# Nanobody variants against the GCN5 bromodomain

The target is the bromodomain of histone acetyltransferase GCN5 from Candida glabrata.

Target sequence: PKRGPHYAAIQNILVELQNHAAAWPFLRPVNKEEVPDYYEFIKEPMDLSTMELKLENNKYEKMEEFIYDARLVCNNCRLYNGENTSYYKYANRLEKFFNNKVKEI

Starting nanobody, numbered sequentially along the chain: QVQLVESGGGMVQPGGSLRLSCAASGFTLSFHAISWVRRAPGKGPEWVSTIDQIIGEINYADSVKGRFTISRDNAKNTLYLQMNSLKPEDTALYYCAAILAYLAPEHWGQGTQVTVSS

Modelled complex:
Amino acid sequence: PKRGPHYAAIQNILVELQNHAAAWPFLRPVNKEEVPDYYEFIKEPMDLSTMELKLENNKYEKMEEFIYDARLVCNNCRLYNGENTSYYKYANRLEKFFNNKVKEI
Amino acid sequence: QVQLVESGGGMVQPGGSLRLSCAASGFTLSFHAISWVRRAPGKGPEWVSTIDQIIGEINYADSVKGRFTISRDNAKNTLYLQMNSLKPEDTALYYCAAILAYLAPEHWGQGTQVTVSS
Repeated sequence: PKRGPHYAAIQNILVELQNHAAAWPFLRPVNKEEVPDYYEFIKEPMDLSTMELKLENNKYEKMEEFIYDARLVCNNCRLYNGENTSYYKYANRLEKFFNNKVKEI
Repeated sequence: QVQLVESGGGMVQPGGSLRLSCAASGFTLSFHAISWVRRAPGKGPEWVSTIDQIIGEINYADSVKGRFTISRDNAKNTLYLQMNSLKPEDTALYYCAAILAYLAPEHWGQGTQVTVSS
């Protein structure tokens, strides 16, 4: 698999997202056995490990594709969870961090 | 393997103090919201306090505000509950609890007994 033109920039941002303190809920796909209804509500699931796999399989040709997936992680969380939950707040923190990283490019 | 081990309970007179510990292994305590929960005899679980370093929040149940202080020692991966001005109604099994995976059930320990009586 050959590296795309944005590989290094995306990898740097993705690693920083994965290491963010608020990222732990979003590191892996939701376990369907533990949360049976999740995939009925969330039609475009996404998580940071899936994004890493997509990067390594050269699926991010444009930066906008990566940004779309990162926003999916946070938006899915806010869609599934109520505003008063810690998960909702973690998504807000992670997306704020992500927005700052995107501005720096 | 995830483990939460509570200690520091005991018998104390009203007005006394105790410090509870919750030693965590198998995960990094500072990356999660961690709570103290208590269960009095014949009662259901009652939330006591939560510390969430990620969002900078420390919260207490009204019944313990001003008397209890939650804290952590990240180097020891340990959560604490300092309990002052103890009352008989604080008598309970105290345990710590955390959710360690998205939307997963809480992990919790076996608890440590606090008994406040004359």

Every structure and binding outcome described here is computed rather than measured.

1. Tyr102→Glu changes a binder CDR3 residue that lies against the target's Pro25, Val30 and Tyr87 and hydrogen-bonds to its Asn81. Compared with the starting design, predicted binding is worse. The variant has no reliable placement on the target. A charged carboxylate probably suits these largely nonpolar neighbors poorly.

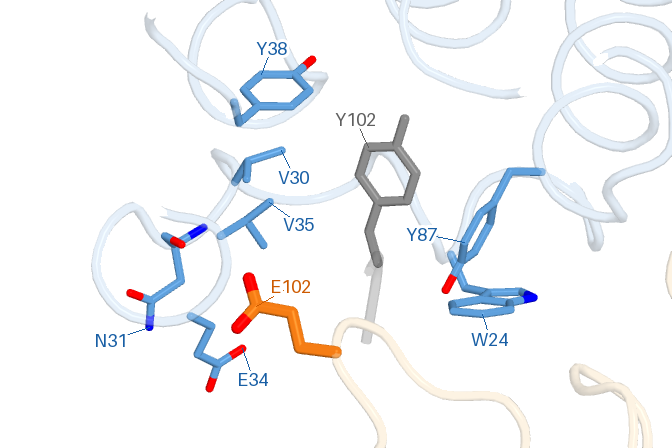
Tyr102→Glu overlaid on the earlier pose, with the old side chain gray, the new one orange, and target residues including Val30 and Tyr87 blue. Each close-up shows one of several predicted models, with close polar atoms joined by dashes; the text follows the consensus of the predictions, so the two can differ.

2. Tyr102→Asn puts a small amide in place of the same ring. Predicted affinity is far lower than for the starting design. No dependable binding geometry emerges, but asparagine is plausibly too short to fill the space and reach target Asn81.

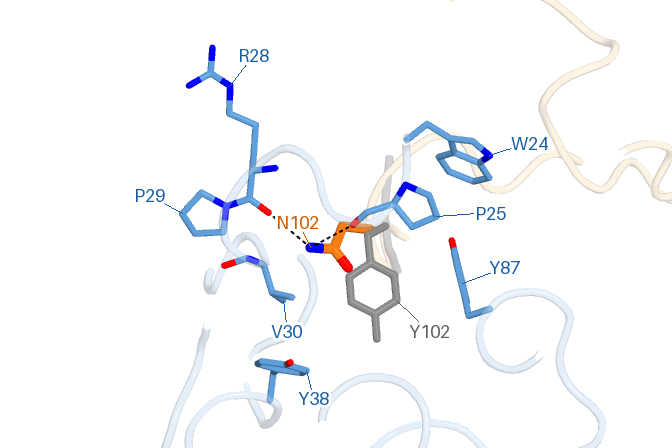
Tyr102→Asn near target Trp24, Pro25, Val30 and Tyr87.

3. Ile55→Lys alters a CDR2 residue that rests on target Lys89 and Tyr90, with a backbone hydrogen bond to Arg93. Against the starting design, the variant ranks far lower for predicted binding. Its position is uncertain. Trading a hydrophobic side chain for a positive charge beside two basic target residues is a likely cause.

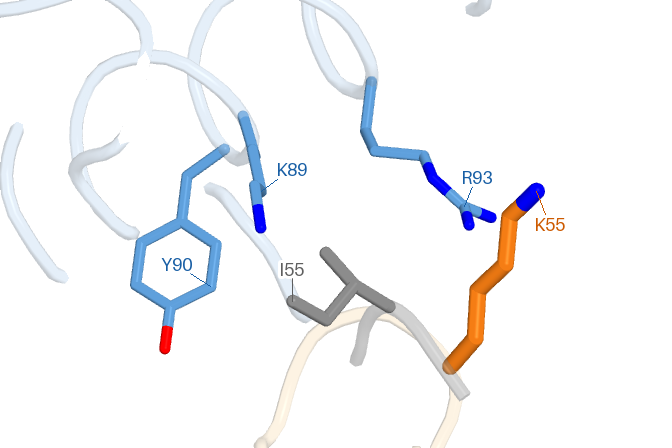
Ile55→Lys overlaid on the earlier pose, with target Lys89, Tyr90 and Arg93.

4. Ala104→Pro replaces a CDR3 residue that only grazes target Glu34 and Tyr87. The substitution is expected to make the binder far inferior to the starting design. The model cannot place it with confidence, and the old contacts explain little. Proline may distort the loop that presents the binder's Tyr102 and Leu103.

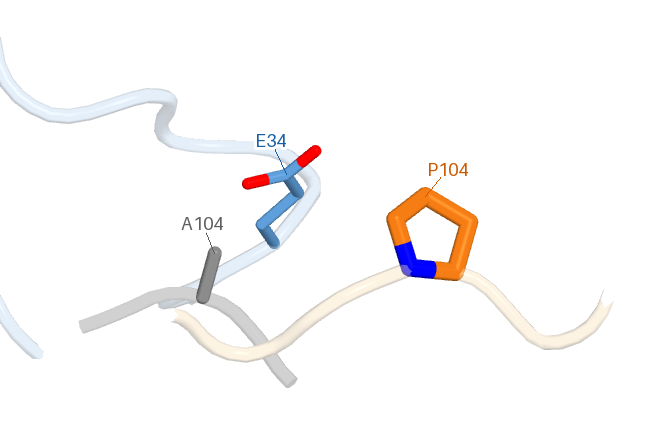
Ala104→Pro overlaid on the earlier pose, with target Glu34.

5. Tyr102→Phe keeps the ring but removes the hydroxyl available to bond with target Asn81. The prediction is a regression from the starting design. Although the new contacts are unresolved, the comparison suggests that the hydroxyl contributes something the ring alone cannot.

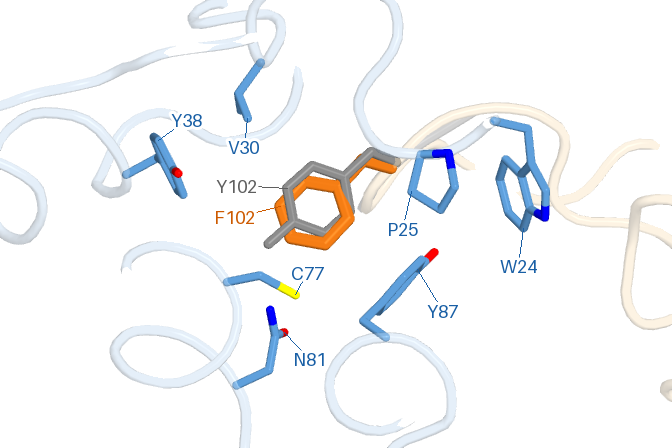
Tyr102→Phe among target Pro25, Val30, Asn81 and Tyr87.

6. Ile54→Phe and Glu57→Asp come together in CDR2, where Ile54 touches target Ala21, Ala22 and Tyr90, and Glu57 forms a salt bridge with target Lys89. Set against the starting design, modelled binding is judged worse. The complex is poorly defined. The ring may be too bulky or the acid too short, but the two effects cannot be separated.

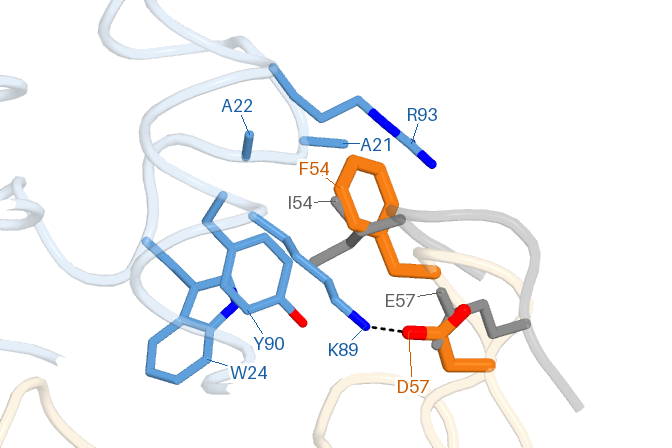
Ile54→Phe and Glu57→Asp with target Ala21, Ala22, Lys89 and Tyr90.

7. Ile55→Leu and Glu57→Gly reshape the side chain on target Lys89 and Tyr90 and remove the acid paired with that lysine. Predicted affinity is similar to that of the starting design, which is retained. Leu55 meets target Ser86, Lys89 and Tyr90, Gly57 makes no lasting contact, and the binder's Asp52 stops packing against Tyr90. A gain and a loss may be cancelling.

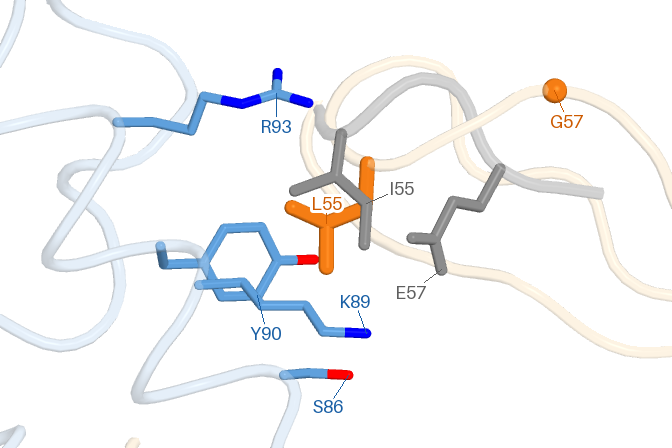
Ile55→Leu and Glu57→Gly with target Ser86, Lys89, Tyr90 and Arg93.

8. Leu103→Ile changes a CDR3 residue nestled among target Val30, Val35, Tyr38, Tyr80 and Tyr87, its backbone hydrogen-bonded to the last. Benchmarked against the starting design, it ranks lower for predicted binding. No trustworthy arrangement is found. Since the two residues match in size, the pocket probably selects for leucine's shape.

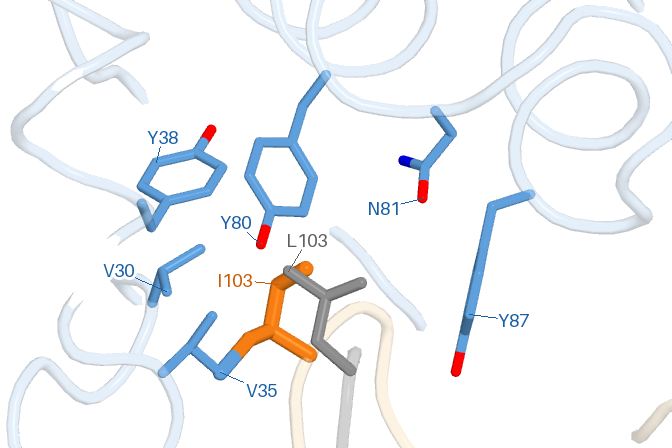
Leu103→Ile among target Val30, Val35, Tyr38, Tyr80 and Tyr87.

9. Ile55→Leu alone changes the contact with target Lys89 and Tyr90 while leaving the binder's Glu57 intact. It is predicted to make a superior binder and is carried forward. Leu55 keeps the old contacts and adds packing against target Arg93, perhaps because its branching fits this helix better. Comparison with variant 7 suggests that Glu57 is worth keeping.

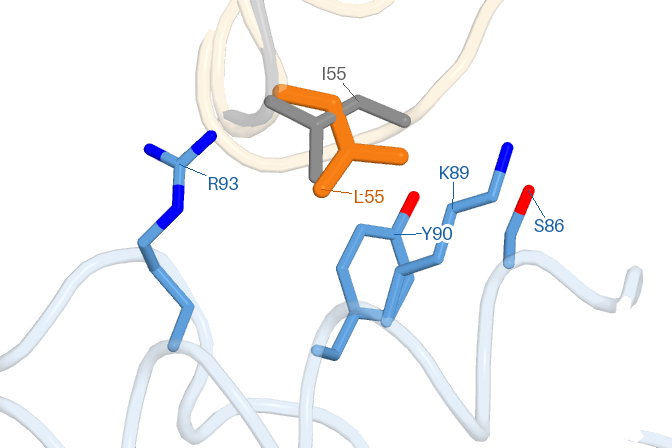
Ile55→Leu beside target Ser86, Lys89, Tyr90 and Arg93.

10. Leu55→Asp puts an acid where leucine lies along target Lys89, Tyr90 and Arg93. The computed result is a large regression from the best design so far, with no settled binding mode. Both charges fare badly here, so this basic patch seems to want nonpolar contact with its ring and side-chain stems.

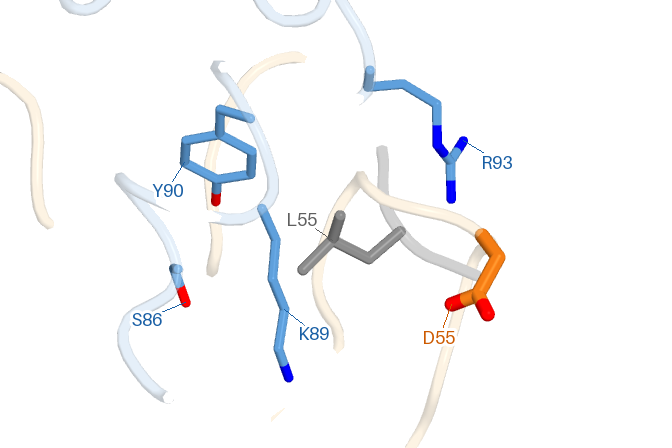
Leu55→Asp overlaid on the earlier pose, with target Lys89, Tyr90 and Arg93.

11. Tyr102→Gln replaces the ring that now touches target Pro25, Val30, Cys77 and Tyr87 and bonds to Asn81. Predicted binding is worse than for the best design so far. Glutamine keeps the Asn81 bond and adds one to the Pro25 backbone, but loses Cys77. Elsewhere, binder Ile99 and Pro105 gain contacts, while Leu55 loses its backbone bond to target Arg93. Hydrogen bonds apparently cannot make up for the ring's bulk.

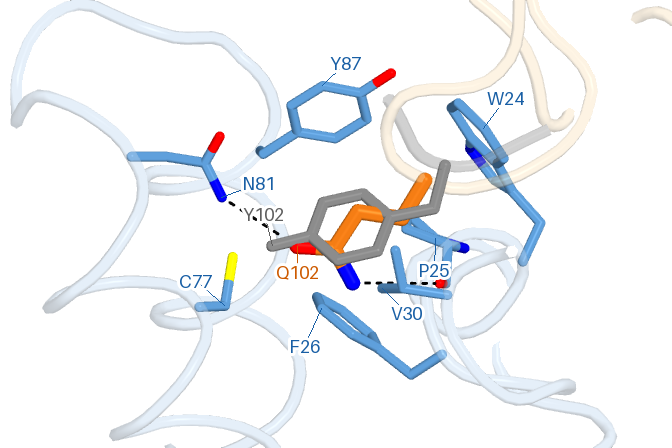
Tyr102→Gln among target Pro25, Val30, Cys77, Asn81 and Tyr87.

12. Phe31→Arg and Ala101→Lys are made together. In CDR1, the Phe31 backbone hydrogen-bonds to target Trp24, while in CDR3, Ala101 just brushes target Trp24 and Tyr87. Predicted affinity is higher than for the best design so far, and both are kept. Arg31 retains the backbone bond, and Lys101 forms a salt bridge with target Glu34. That pairing may help, but neither substitution is tested alone.

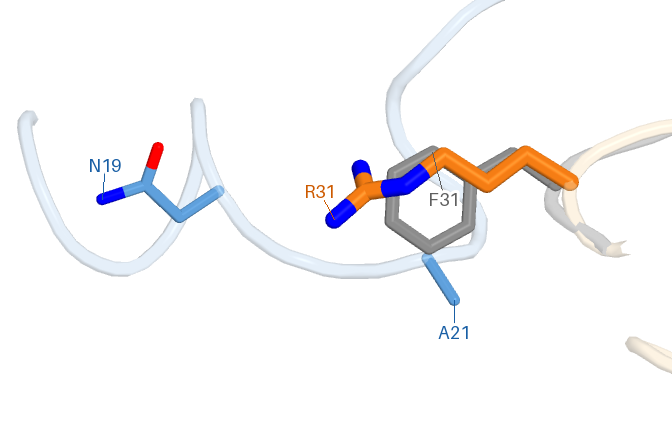
Phe31→Arg near target Asn19 and Ala21.

13. Ala33→Pro changes a CDR1 residue in marginal contact with target Tyr90. The variant ranks above the best design so far for predicted binding and is carried forward. Pro33 settles against target Trp24, although binder Arg31 loses its backbone bond to that residue. Added nonpolar contact, and possibly a stiffer loop, may outweigh the loss.

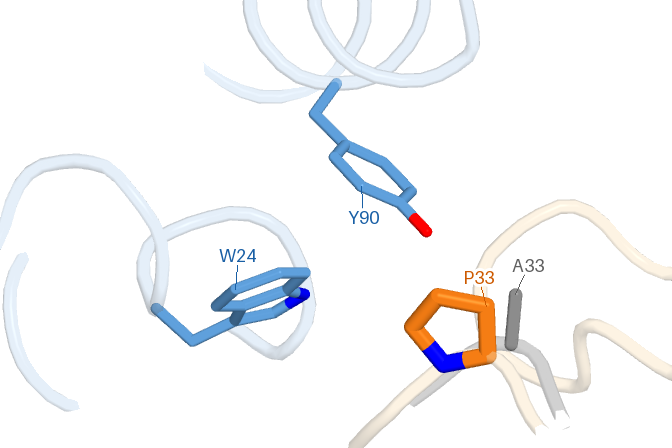
Ala33→Pro with target Trp24 and Tyr90.

14. His32→Tyr enlarges a CDR1 ring that leans on target Trp24. Binding is expected to be on par with the best design so far, and histidine stays. Tyrosine makes the same contact, suggesting that either ring serves.

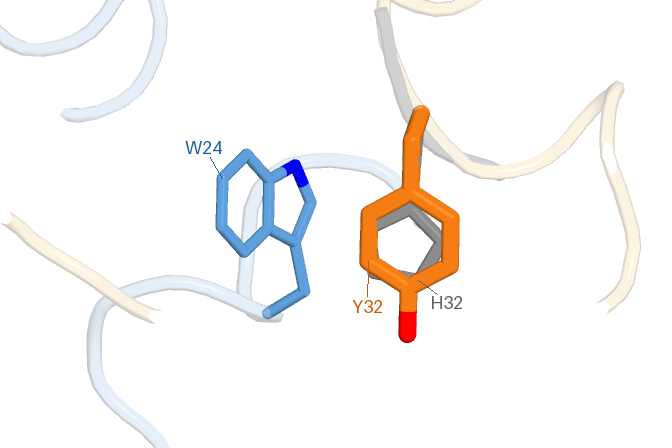
His32→Tyr beside target Trp24.

15. Leu103→Arg brings a charge into the target pocket lined by Val30, Val35, Tyr38, Tyr80 and Tyr87. The prediction is a steep decline from the best design so far. Arginine gains a hydrogen bond to target Asn81 but loses Val30 and Tyr38. New contacts appear elsewhere, while binder Lys101 loses its salt bridge. Burying a charge with poorer packing probably costs more than these additions return.

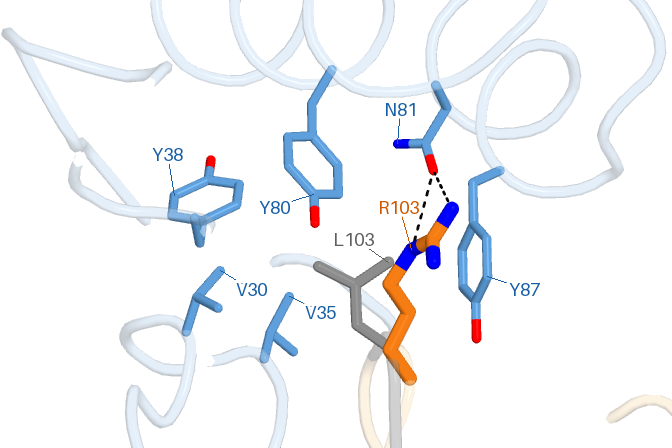
Leu103→Arg among target Val30, Val35, Tyr38, Tyr80, Asn81 and Tyr87.

16. Asp52→Arg replaces a short CDR2 acid that touches and hydrogen-bonds to target Tyr90. Relative to the best design so far, computed binding is far worse. The variant finds no convincing fit. Arginine's side chain cannot accept a hydrogen bond as aspartate's can, and may also crowd the site.

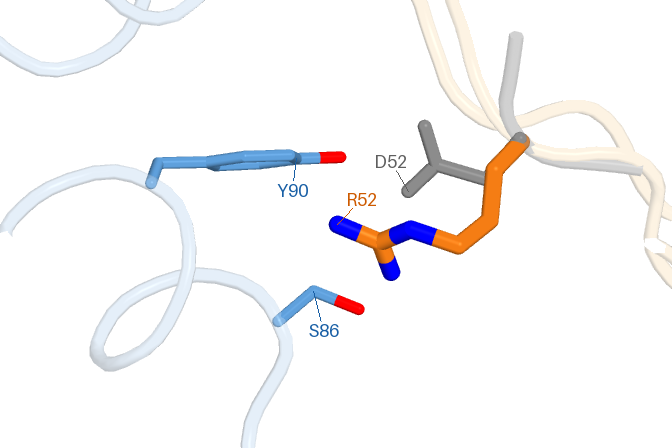
Asp52→Arg overlaid on the earlier pose, with target Ser86 and Tyr90.

17. Ile99→Met alters a CDR3 residue in contact with target Trp24. Modelled affinity is higher than for the best design so far, and the substitution is kept. Met99 spans target Trp24 and Tyr87, and binder Tyr102 picks up contact with target Cys77. The longer, flexible chain probably reaches a ring that isoleucine cannot.

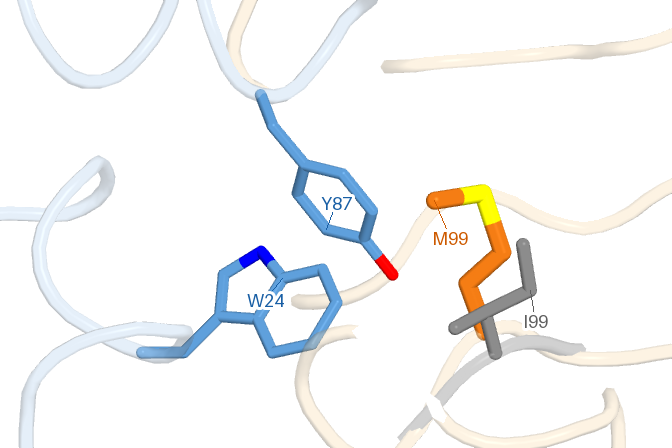
Ile99→Met with target Trp24 and Tyr87.

18. Lys101→Ile removes the side chain that lies against target Glu34 and forms a salt bridge with it. The variant ranks level with the best design so far for predicted binding, and lysine stays. Ile101 only skims target Trp24 and Tyr87. Binder Arg31 gains a hydrogen bond to the backbone of target Asn19, while Tyr102 loses target Cys77. The salt bridge seems dispensable, or the new bond compensates.

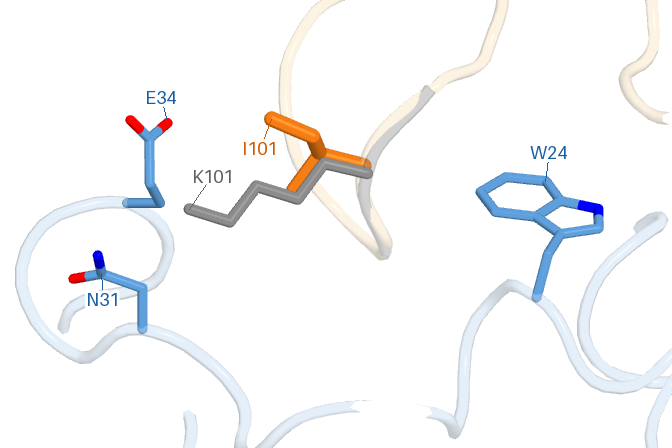
Lys101→Ile near target Trp24, Asn31 and Glu34.

19. Lys101→Leu replaces the same partner of target Glu34 with another hydrophobic residue. It is predicted to leave the binder inferior to the best design so far and is not kept. Like isoleucine, leucine hardly reaches target Trp24 and Tyr87, but no new bond appears elsewhere. That may matter, since the contacts at position 101 do not explain the difference.

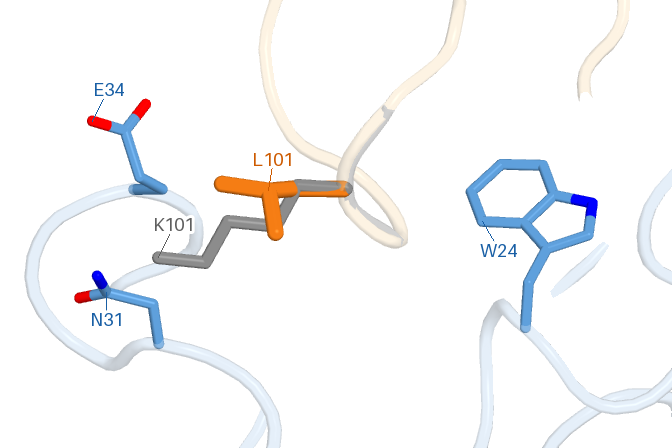
Lys101→Leu near target Trp24, Asn31 and Glu34.

The best design overall is variant 17, which carries Phe31→Arg, Ala33→Pro, Ile55→Leu, Ile99→Met and Ala101→Lys. Its predicted binding is far better than that of the starting design, and its interface is modelled with confidence.

Final sequence: QVQLVESGGGMVQPGGSLRLSCAASGFTLSRHPISWVRRAPGKGPEWVSTIDQILGEINYADSVKGRFTISRDNAKNTLYLQMNSLKPEDTALYYCAAMLKYLAPEHWGQGTQVTVSS

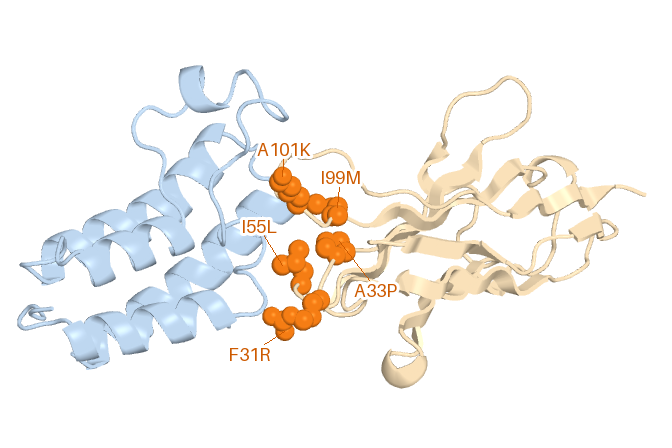
The whole final complex, with the target pale blue, the binder pale orange, and side chains that differ from the start as orange spheres.

The predictions favor a binder anchored by Tyr102 and Leu103 in CDR3. Position 102 does best with both a ring, set against target Pro25, Phe26, Val30, Cys77 and Tyr87, and a hydroxyl for target Asn81. Position 103 prefers leucine's shape in the adjoining pocket of valines and tyrosines. Around target Trp24, the favored binder residues are proline at 33, methionine at 99, and histidine or tyrosine at 32. Lysine at 101 pairs with target Glu34, though isoleucine does about as well.

In CDR2, the predictions favor Asp52 bonded to target Tyr90, aliphatic side chains at 54 and 55, with leucine preferred at 55, and Glu57 opposite target Lys89. They argue against lysine or aspartate at 55, arginine at 52 or 103, isoleucine at 103, leucine at 101, proline at 104, and losing either the ring or the hydroxyl at 102.